# Antibody variants against bacterial oxaloacetate tautomerase

The target is a bacterial oxaloacetate tautomerase: MPLTHISMRQGKSEAYRQAIFDSLCRALHETFGVPEDNQFMTIHEHAPGNFRYGPSYLGIQRSDDLLFIQITANNTRTIEQKQALYRRIQGLLSESPGVRPEDVFINLIEVEKENWSLGNGMAQYA

The starting antibody Fv, with heavy (H:) and light (L:) chains each numbered sequentially: VH: QVQLVQSGAEVKKPGASVKVSCKAFGYTFTSYIIHWVRQAPGQGLEWVGWINPHFDVTNYAQKFQGRVTMTRDTSISTAYMELSRLRSDDTAVYYCARRLKWYGRLDIWGQGTMVTVSS VL: DIQMTQSPSSVSASVGDRVTIACRASESIVILLNWYQQRPGKAPQLLIYAASTLHSGVPSRFSGSGSGTDFTLTINSLQPEDFATYYCQQSLVGRVTFGGGTKLEIK

Every structure and binding outcome here is a computer prediction, not a measurement.

## 1. H:G104→N + L:L92→V

If H:G104→N + L:L92→V were made, would binding suffer? Yes, predicted binding would suffer badly.

In the starting design, H:G104 in CDR-H3 only grazes target E30 and R88. L:L92 in CDR-L3 rests against the helical target residues A84, R87 and R88, and its backbone hydrogen-bonds to R88. The variant has no reliable pose, so its contacts are unknown. Asparagine may crowd a space that suits glycine, or the shorter valine may fit the helix poorly. The start remains the working design.

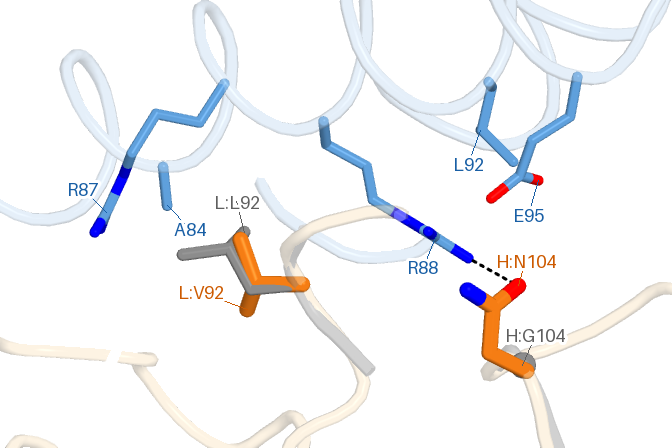
H:G104→N + L:L92→V near target A84, R87, R88 and E95, with old side chains gray, new ones orange and target residues blue. Throughout, dashed lines are the polar contacts of just the one model drawn; only those that persist from model to model count as bonds in the text.

## 2. H:I33→Q + H:F55→M

If we make H:I33→Q + H:F55→M, do we lose affinity? Yes, predicted affinity falls sharply.

H:I33 in CDR-H1 lies against target E95, while the H:F55 ring in CDR-H2 covers a largely nonpolar patch of target A15, Y16, A19 and P97. The variant cannot be placed with confidence. Glutamine adds polarity and methionine replaces a flat ring with a flexible chain, so either could disturb the packing. Neither is kept.

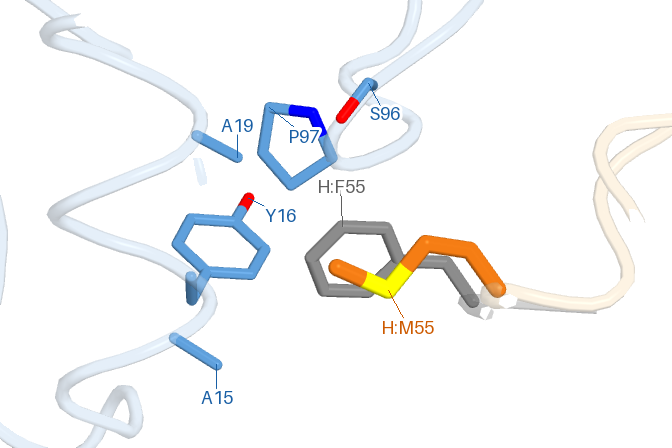
H:F55→M beside target A15, Y16, A19, S96 and P97.

## 3. H:Y103→R

Is H:Y103→R an upgrade over the working design? No, it is a large downgrade in predicted binding.

This CDR-H3 tyrosine sits against target H29 and E30, hydrogen-bonding to H29 and, through its own backbone, to E30. Arginine might seem a natural partner for the glutamate, but it yields no dependable pose. The site probably needs the ring's shape more than a positive charge, and tyrosine stays.

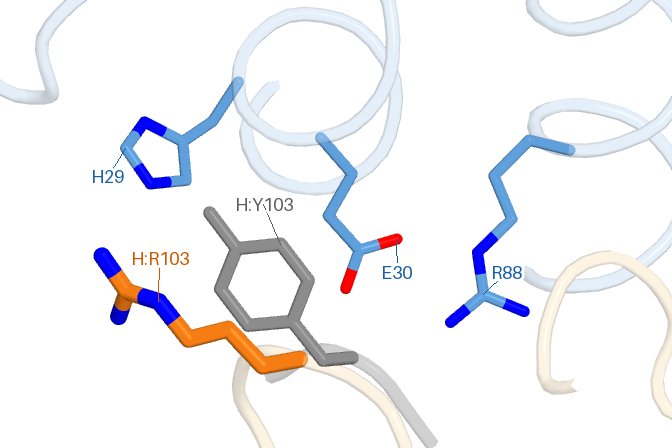
H:Y103→R with target H29, E30 and R88.

## 4. H:R99→E

Does H:R99→E make this a better or a worse binder? A better binder, by prediction.

H:R99 in CDR-H3 forms a salt bridge with target E95. Glutamate gives that up and puts like charges close together, and the backbone hydrogen bond from L:L92 to target R88 also disappears. These changes do not explain the gain. One possibility is that a less positive loop sits more comfortably beside target R26. H:E99 enters the working design.

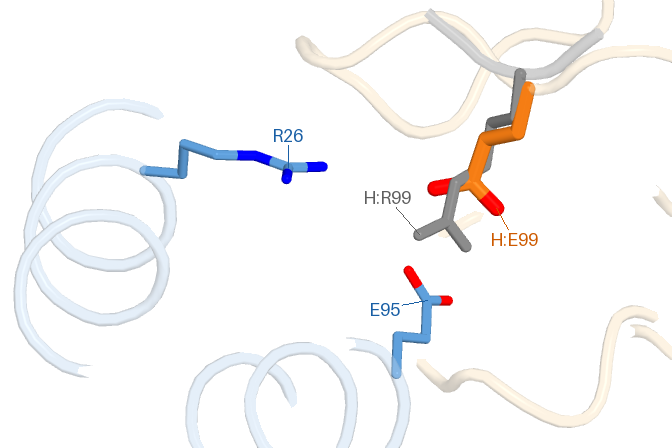
H:R99→E with target R26 and E95.

## 5. L:S91→T + L:R95→P

Would L:S91→T + L:R95→P likely compromise the hold on the target? Unlikely; the hold is predicted to tighten.

Both positions are in CDR-L3. Threonine keeps the backbone hydrogen bond that serine makes to target R88, and neither residue at L:95 touches the target consistently. Elsewhere, L:L32 loses contact with target R88. The benefit may be indirect, since proline and a branched threonine can restrict a loop's shape, but neither can be credited alone. Both are carried forward.

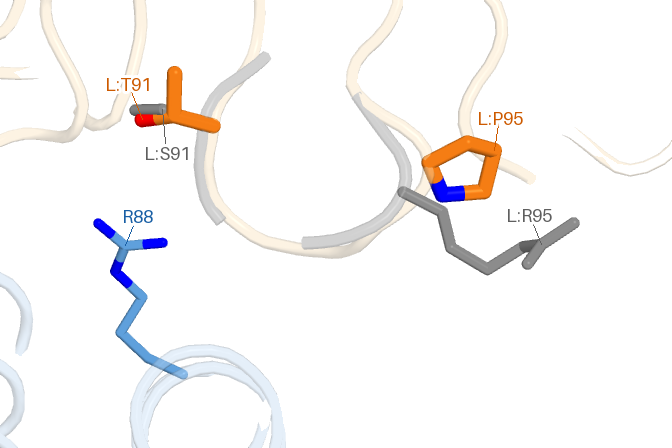
L:S91→T + L:R95→P with target R88.

## 6. H:F55→L

So if we introduce H:F55→L, does binding go down? Yes, computed binding drops steeply.

Phenylalanine reaches from target A15, Y16 and A19 on a helix to P97 on a loop. Leucine retains only P97. Hydrophobicity alone seems insufficient, probably because it takes a broad ring to span this patch. The working design keeps H:F55.

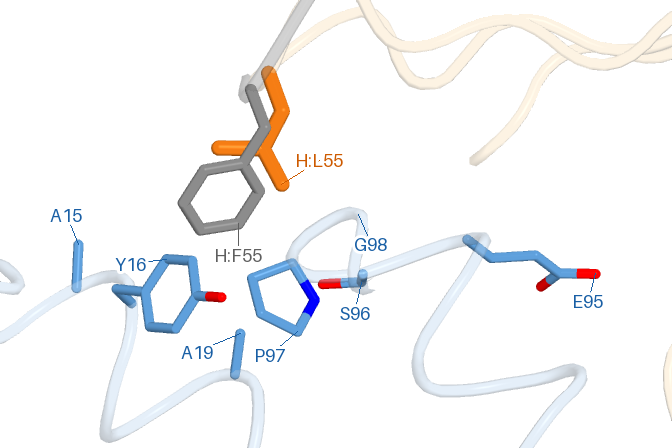
H:F55→L among target A15, Y16, A19, P97 and G98.

## 7. H:L100→G

If H:L100→G were made, would binding suffer? No, it is actually predicted to improve.

This CDR-H3 leucine only brushes target R26, and glycine makes no lasting contact. Elsewhere, L:L32 regains its packing against target R88, while H:E99 loses a salt bridge that it has been making with target R26. Removing a little-used side chain may let the loop and the wider interface settle differently. H:G100 joins the working design.

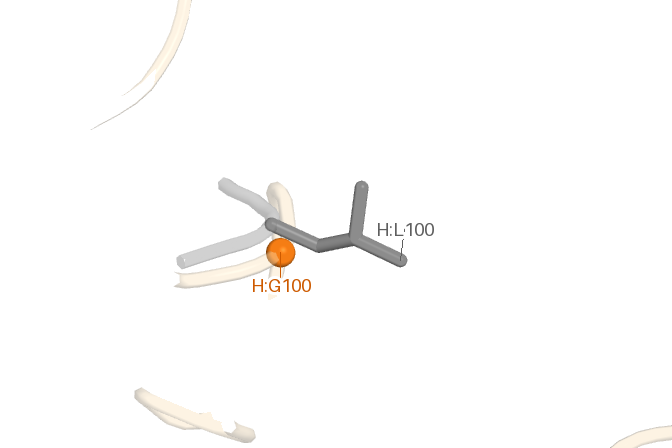
H:L100→G, with no target residue near enough to be drawn.

## 8. H:F55→L + H:K101→N

If we make H:F55→L + H:K101→N, do we lose affinity? Yes, modelled affinity falls a long way.

Leucine again keeps target P97 and loses A15, Y16 and A19. Asparagine at H:101 in CDR-H3 preserves the backbone hydrogen bond to target R26, while L:L32 slips off target R88. The leucine is the likelier cause, since it produces a large loss alone in variant 6. The pair is dropped.

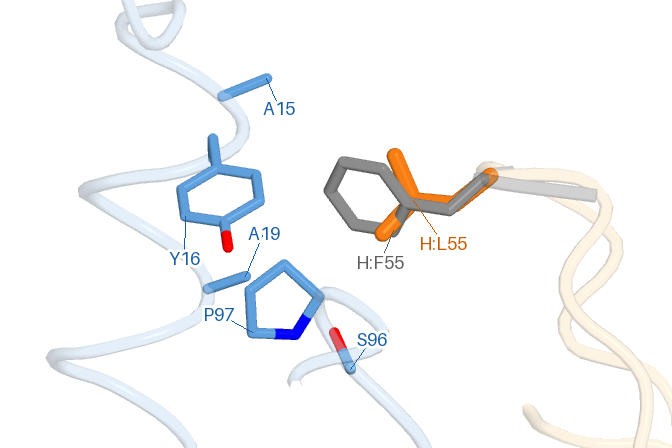
H:F55→L with target A15, Y16, A19, S96 and P97.

## 9. H:W102→L

Is H:W102→L an upgrade over the working design? No, for predicted binding it is a sideways move.

At this CDR-H3 position, tryptophan and leucine both lie against target R26 and H29 on a helix and E36 on a loop. A medium-sized nonpolar side chain appears to supply enough surface here. With nothing gained, H:W102 stays.

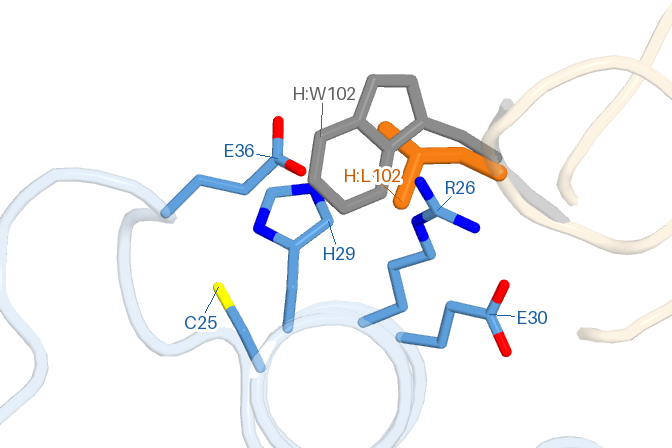
H:W102→L among target C25, R26, H29, E30 and E36.

## 10. L:S28→K + L:L92→Y

Does L:S28→K + L:L92→Y give a better or a worse binder? A worse one, according to the prediction.

In CDR-L1, lysine turns serine's simple contact with target E80 into a salt bridge. Tyrosine at L:92 keeps target A84 and R87 but loses R88, and L:L32 parts from target E30. The bulkier ring may shift the light chain enough to outweigh the new charge pair, though the substitutions are not tested separately. Neither is adopted.

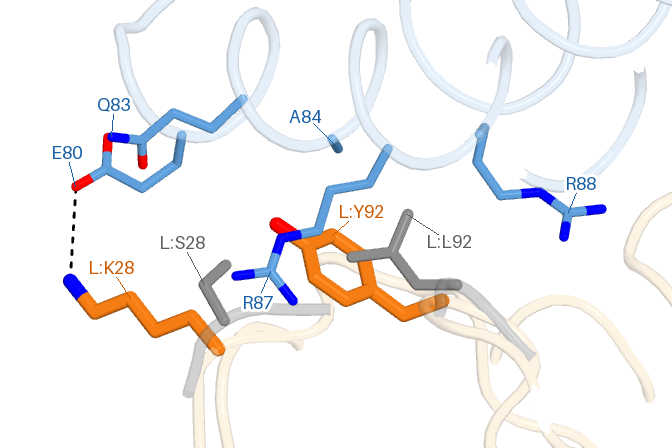
L:S28→K + L:L92→Y with target E80, Q83, A84, R87 and R88.

## 11. H:F55→L + H:Y103→D

Would H:F55→L + H:Y103→D likely compromise the hold on the target? Yes, it is expected to weaken severely.

This removes both the ring covering target A15, Y16, A19 and P97 and the ring against target H29 and E30, and no trustworthy pose emerges. The leucine is already costly alone. Aspartate may add to the damage by bringing negative charge toward target E30. The working design is unchanged.

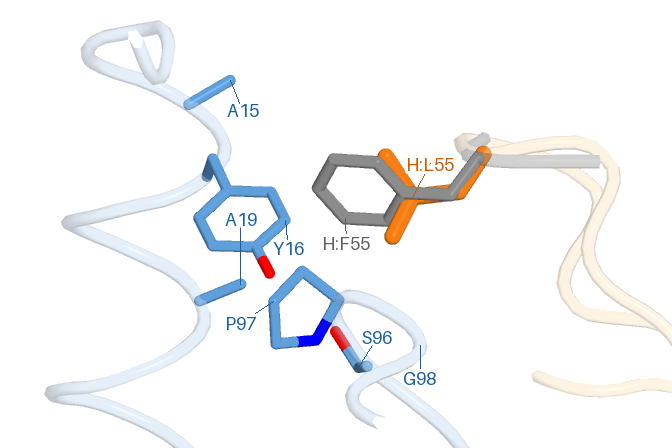
H:F55→L, overlaid on the working design's pose, near target A15, Y16, A19 and P97.

## 12. H:I33→K + L:V93→G

So if we introduce H:I33→K + L:V93→G, does binding go down? Yes, predicted binding drops heavily.

Lysine keeps isoleucine's contact with target E95 and adds a salt bridge to it, but also comes close to the positive target R26. In CDR-L3, glycine scarcely reaches target R87, where valine sits snugly, and L:L32 loses target R88. Repulsion, lost packing or both may outweigh the bridge. The pair is set aside.

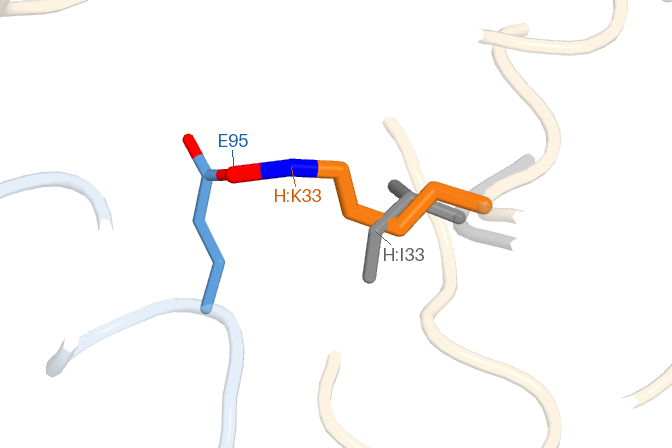
H:I33→K beside target E95.

## 13. H:W50→K + H:K101→W

If H:W50→K + H:K101→W were made, would binding suffer? No, it is predicted to hold steady.

H:W50 in CDR-H2 leans on target S94 and E95. Lysine loses S94 but stays against E95 and forms a salt bridge with it. Tryptophan at H:101 keeps the backbone hydrogen bond to target R26 and adds packing against target D22 and R26. The substitutions may each be neutral or may offset one another. Neither is carried forward.

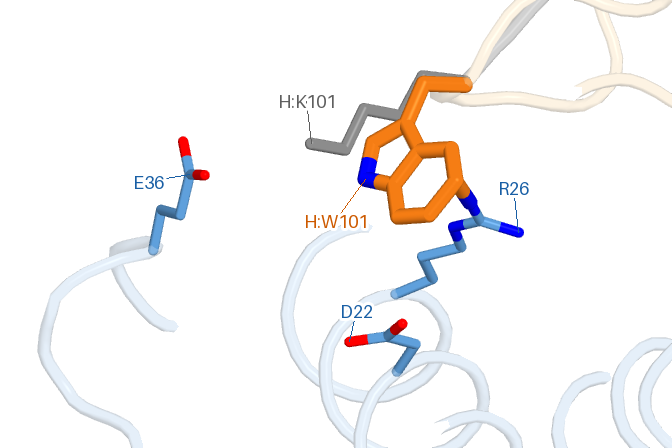
H:K101→W with target D22, R26 and E36.

## 14. L:I31→Y + L:L32→E

If we make L:I31→Y + L:L32→E, do we lose affinity? Yes, computed affinity falls greatly.

In CDR-L1, L:I31 just skims target E30, while L:L32 nestles against target E30 and R88. The variant's placement is too uncertain to read. Glutamate could be repelled by target E30, and tyrosine could crowd the same area. Both original residues stay.

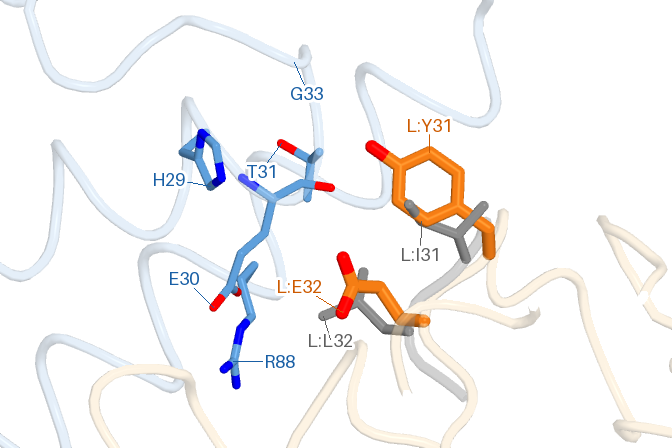
L:I31→Y + L:L32→E, overlaid on the working design's pose, near target H29, E30, T31 and R88.

## 15. H:H54→W

Is H:H54→W an upgrade over the working design? No, predicted binding stays about level.

Histidine at this CDR-H2 position hardly meets target A15. Tryptophan makes fuller contact with it, while L:L32 loses its contact with target R88. Extra surface against a small alanine seems to bring no net benefit, so histidine is retained.

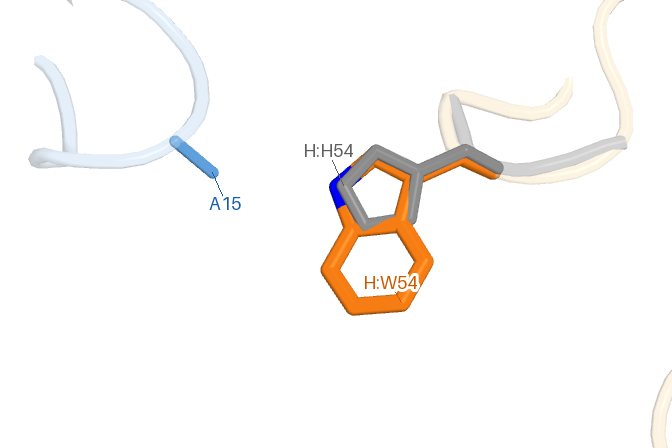
H:H54→W beside target A15.

## 16. H:F55→T

Does H:F55→T make a better or a worse binder? A worse binder, as modelled.

The small, polar threonine gives up target A15, Y16 and A19 and only grazes P97, again suggesting that this patch needs the ring's reach. The loss is milder than with leucine, which the contacts do not explain. H:F55 stays.

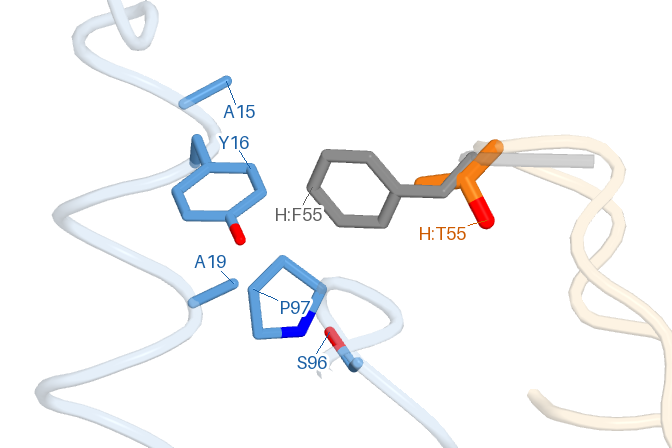
H:F55→T with target A15, Y16, A19, S96 and P97.

## The resulting design and what the target wants

The best design is variant 7, which carries H:R99→E + H:L100→G + L:S91→T + L:R95→P and is predicted to bind far better than the start, with a confidently modelled interface.

Its sequence: VH: QVQLVQSGAEVKKPGASVKVSCKAFGYTFTSYIIHWVRQAPGQGLEWVGWINPHFDVTNYAQKFQGRVTMTRDTSISTAYMELSRLRSDDTAVYYCAREGKWYGRLDIWGQGTMVTVSS VL: DIQMTQSPSSVSASVGDRVTIACRASESIVILLNWYQQRPGKAPQLLIYAASTLHSGVPSRFSGSGSGTDFTLTINSLQPEDFATYYCQQTLVGPVTFGGGTKLEIK

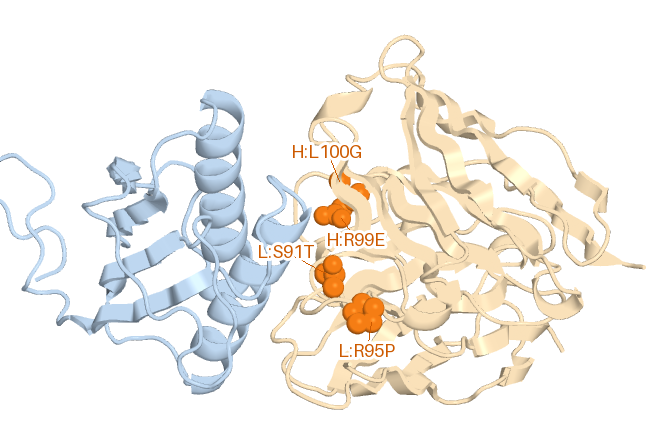
The whole final complex, with the target pale blue, the binder pale orange and side chains that differ from the start as orange spheres.

The predictions favor aromatic rings at H:55 and H:103: phenylalanine across target A15, Y16, A19 and P97, and tyrosine against target H29 and E30. Single substitutions support both. They also favor keeping aliphatic side chains at H:33 against target E95, at L:32 against target E30 and R88, and at L:92 and L:93 along the helix bearing target R87, although that evidence comes only from pairs.

Within the loops, they prefer glutamate to arginine at H:99, glycine to leucine at H:100, and L:T91 together with L:P95, perhaps for reasons of charge balance and loop shape. There is latitude elsewhere: H:102 accepts leucine, H:54 accepts tryptophan, and H:K50 is tolerated alongside H:W101.

The predictions argue against shrinking H:F55, replacing H:Y103 with a charged residue, or counting on a salt bridge to make up for lost packing along the target's helices.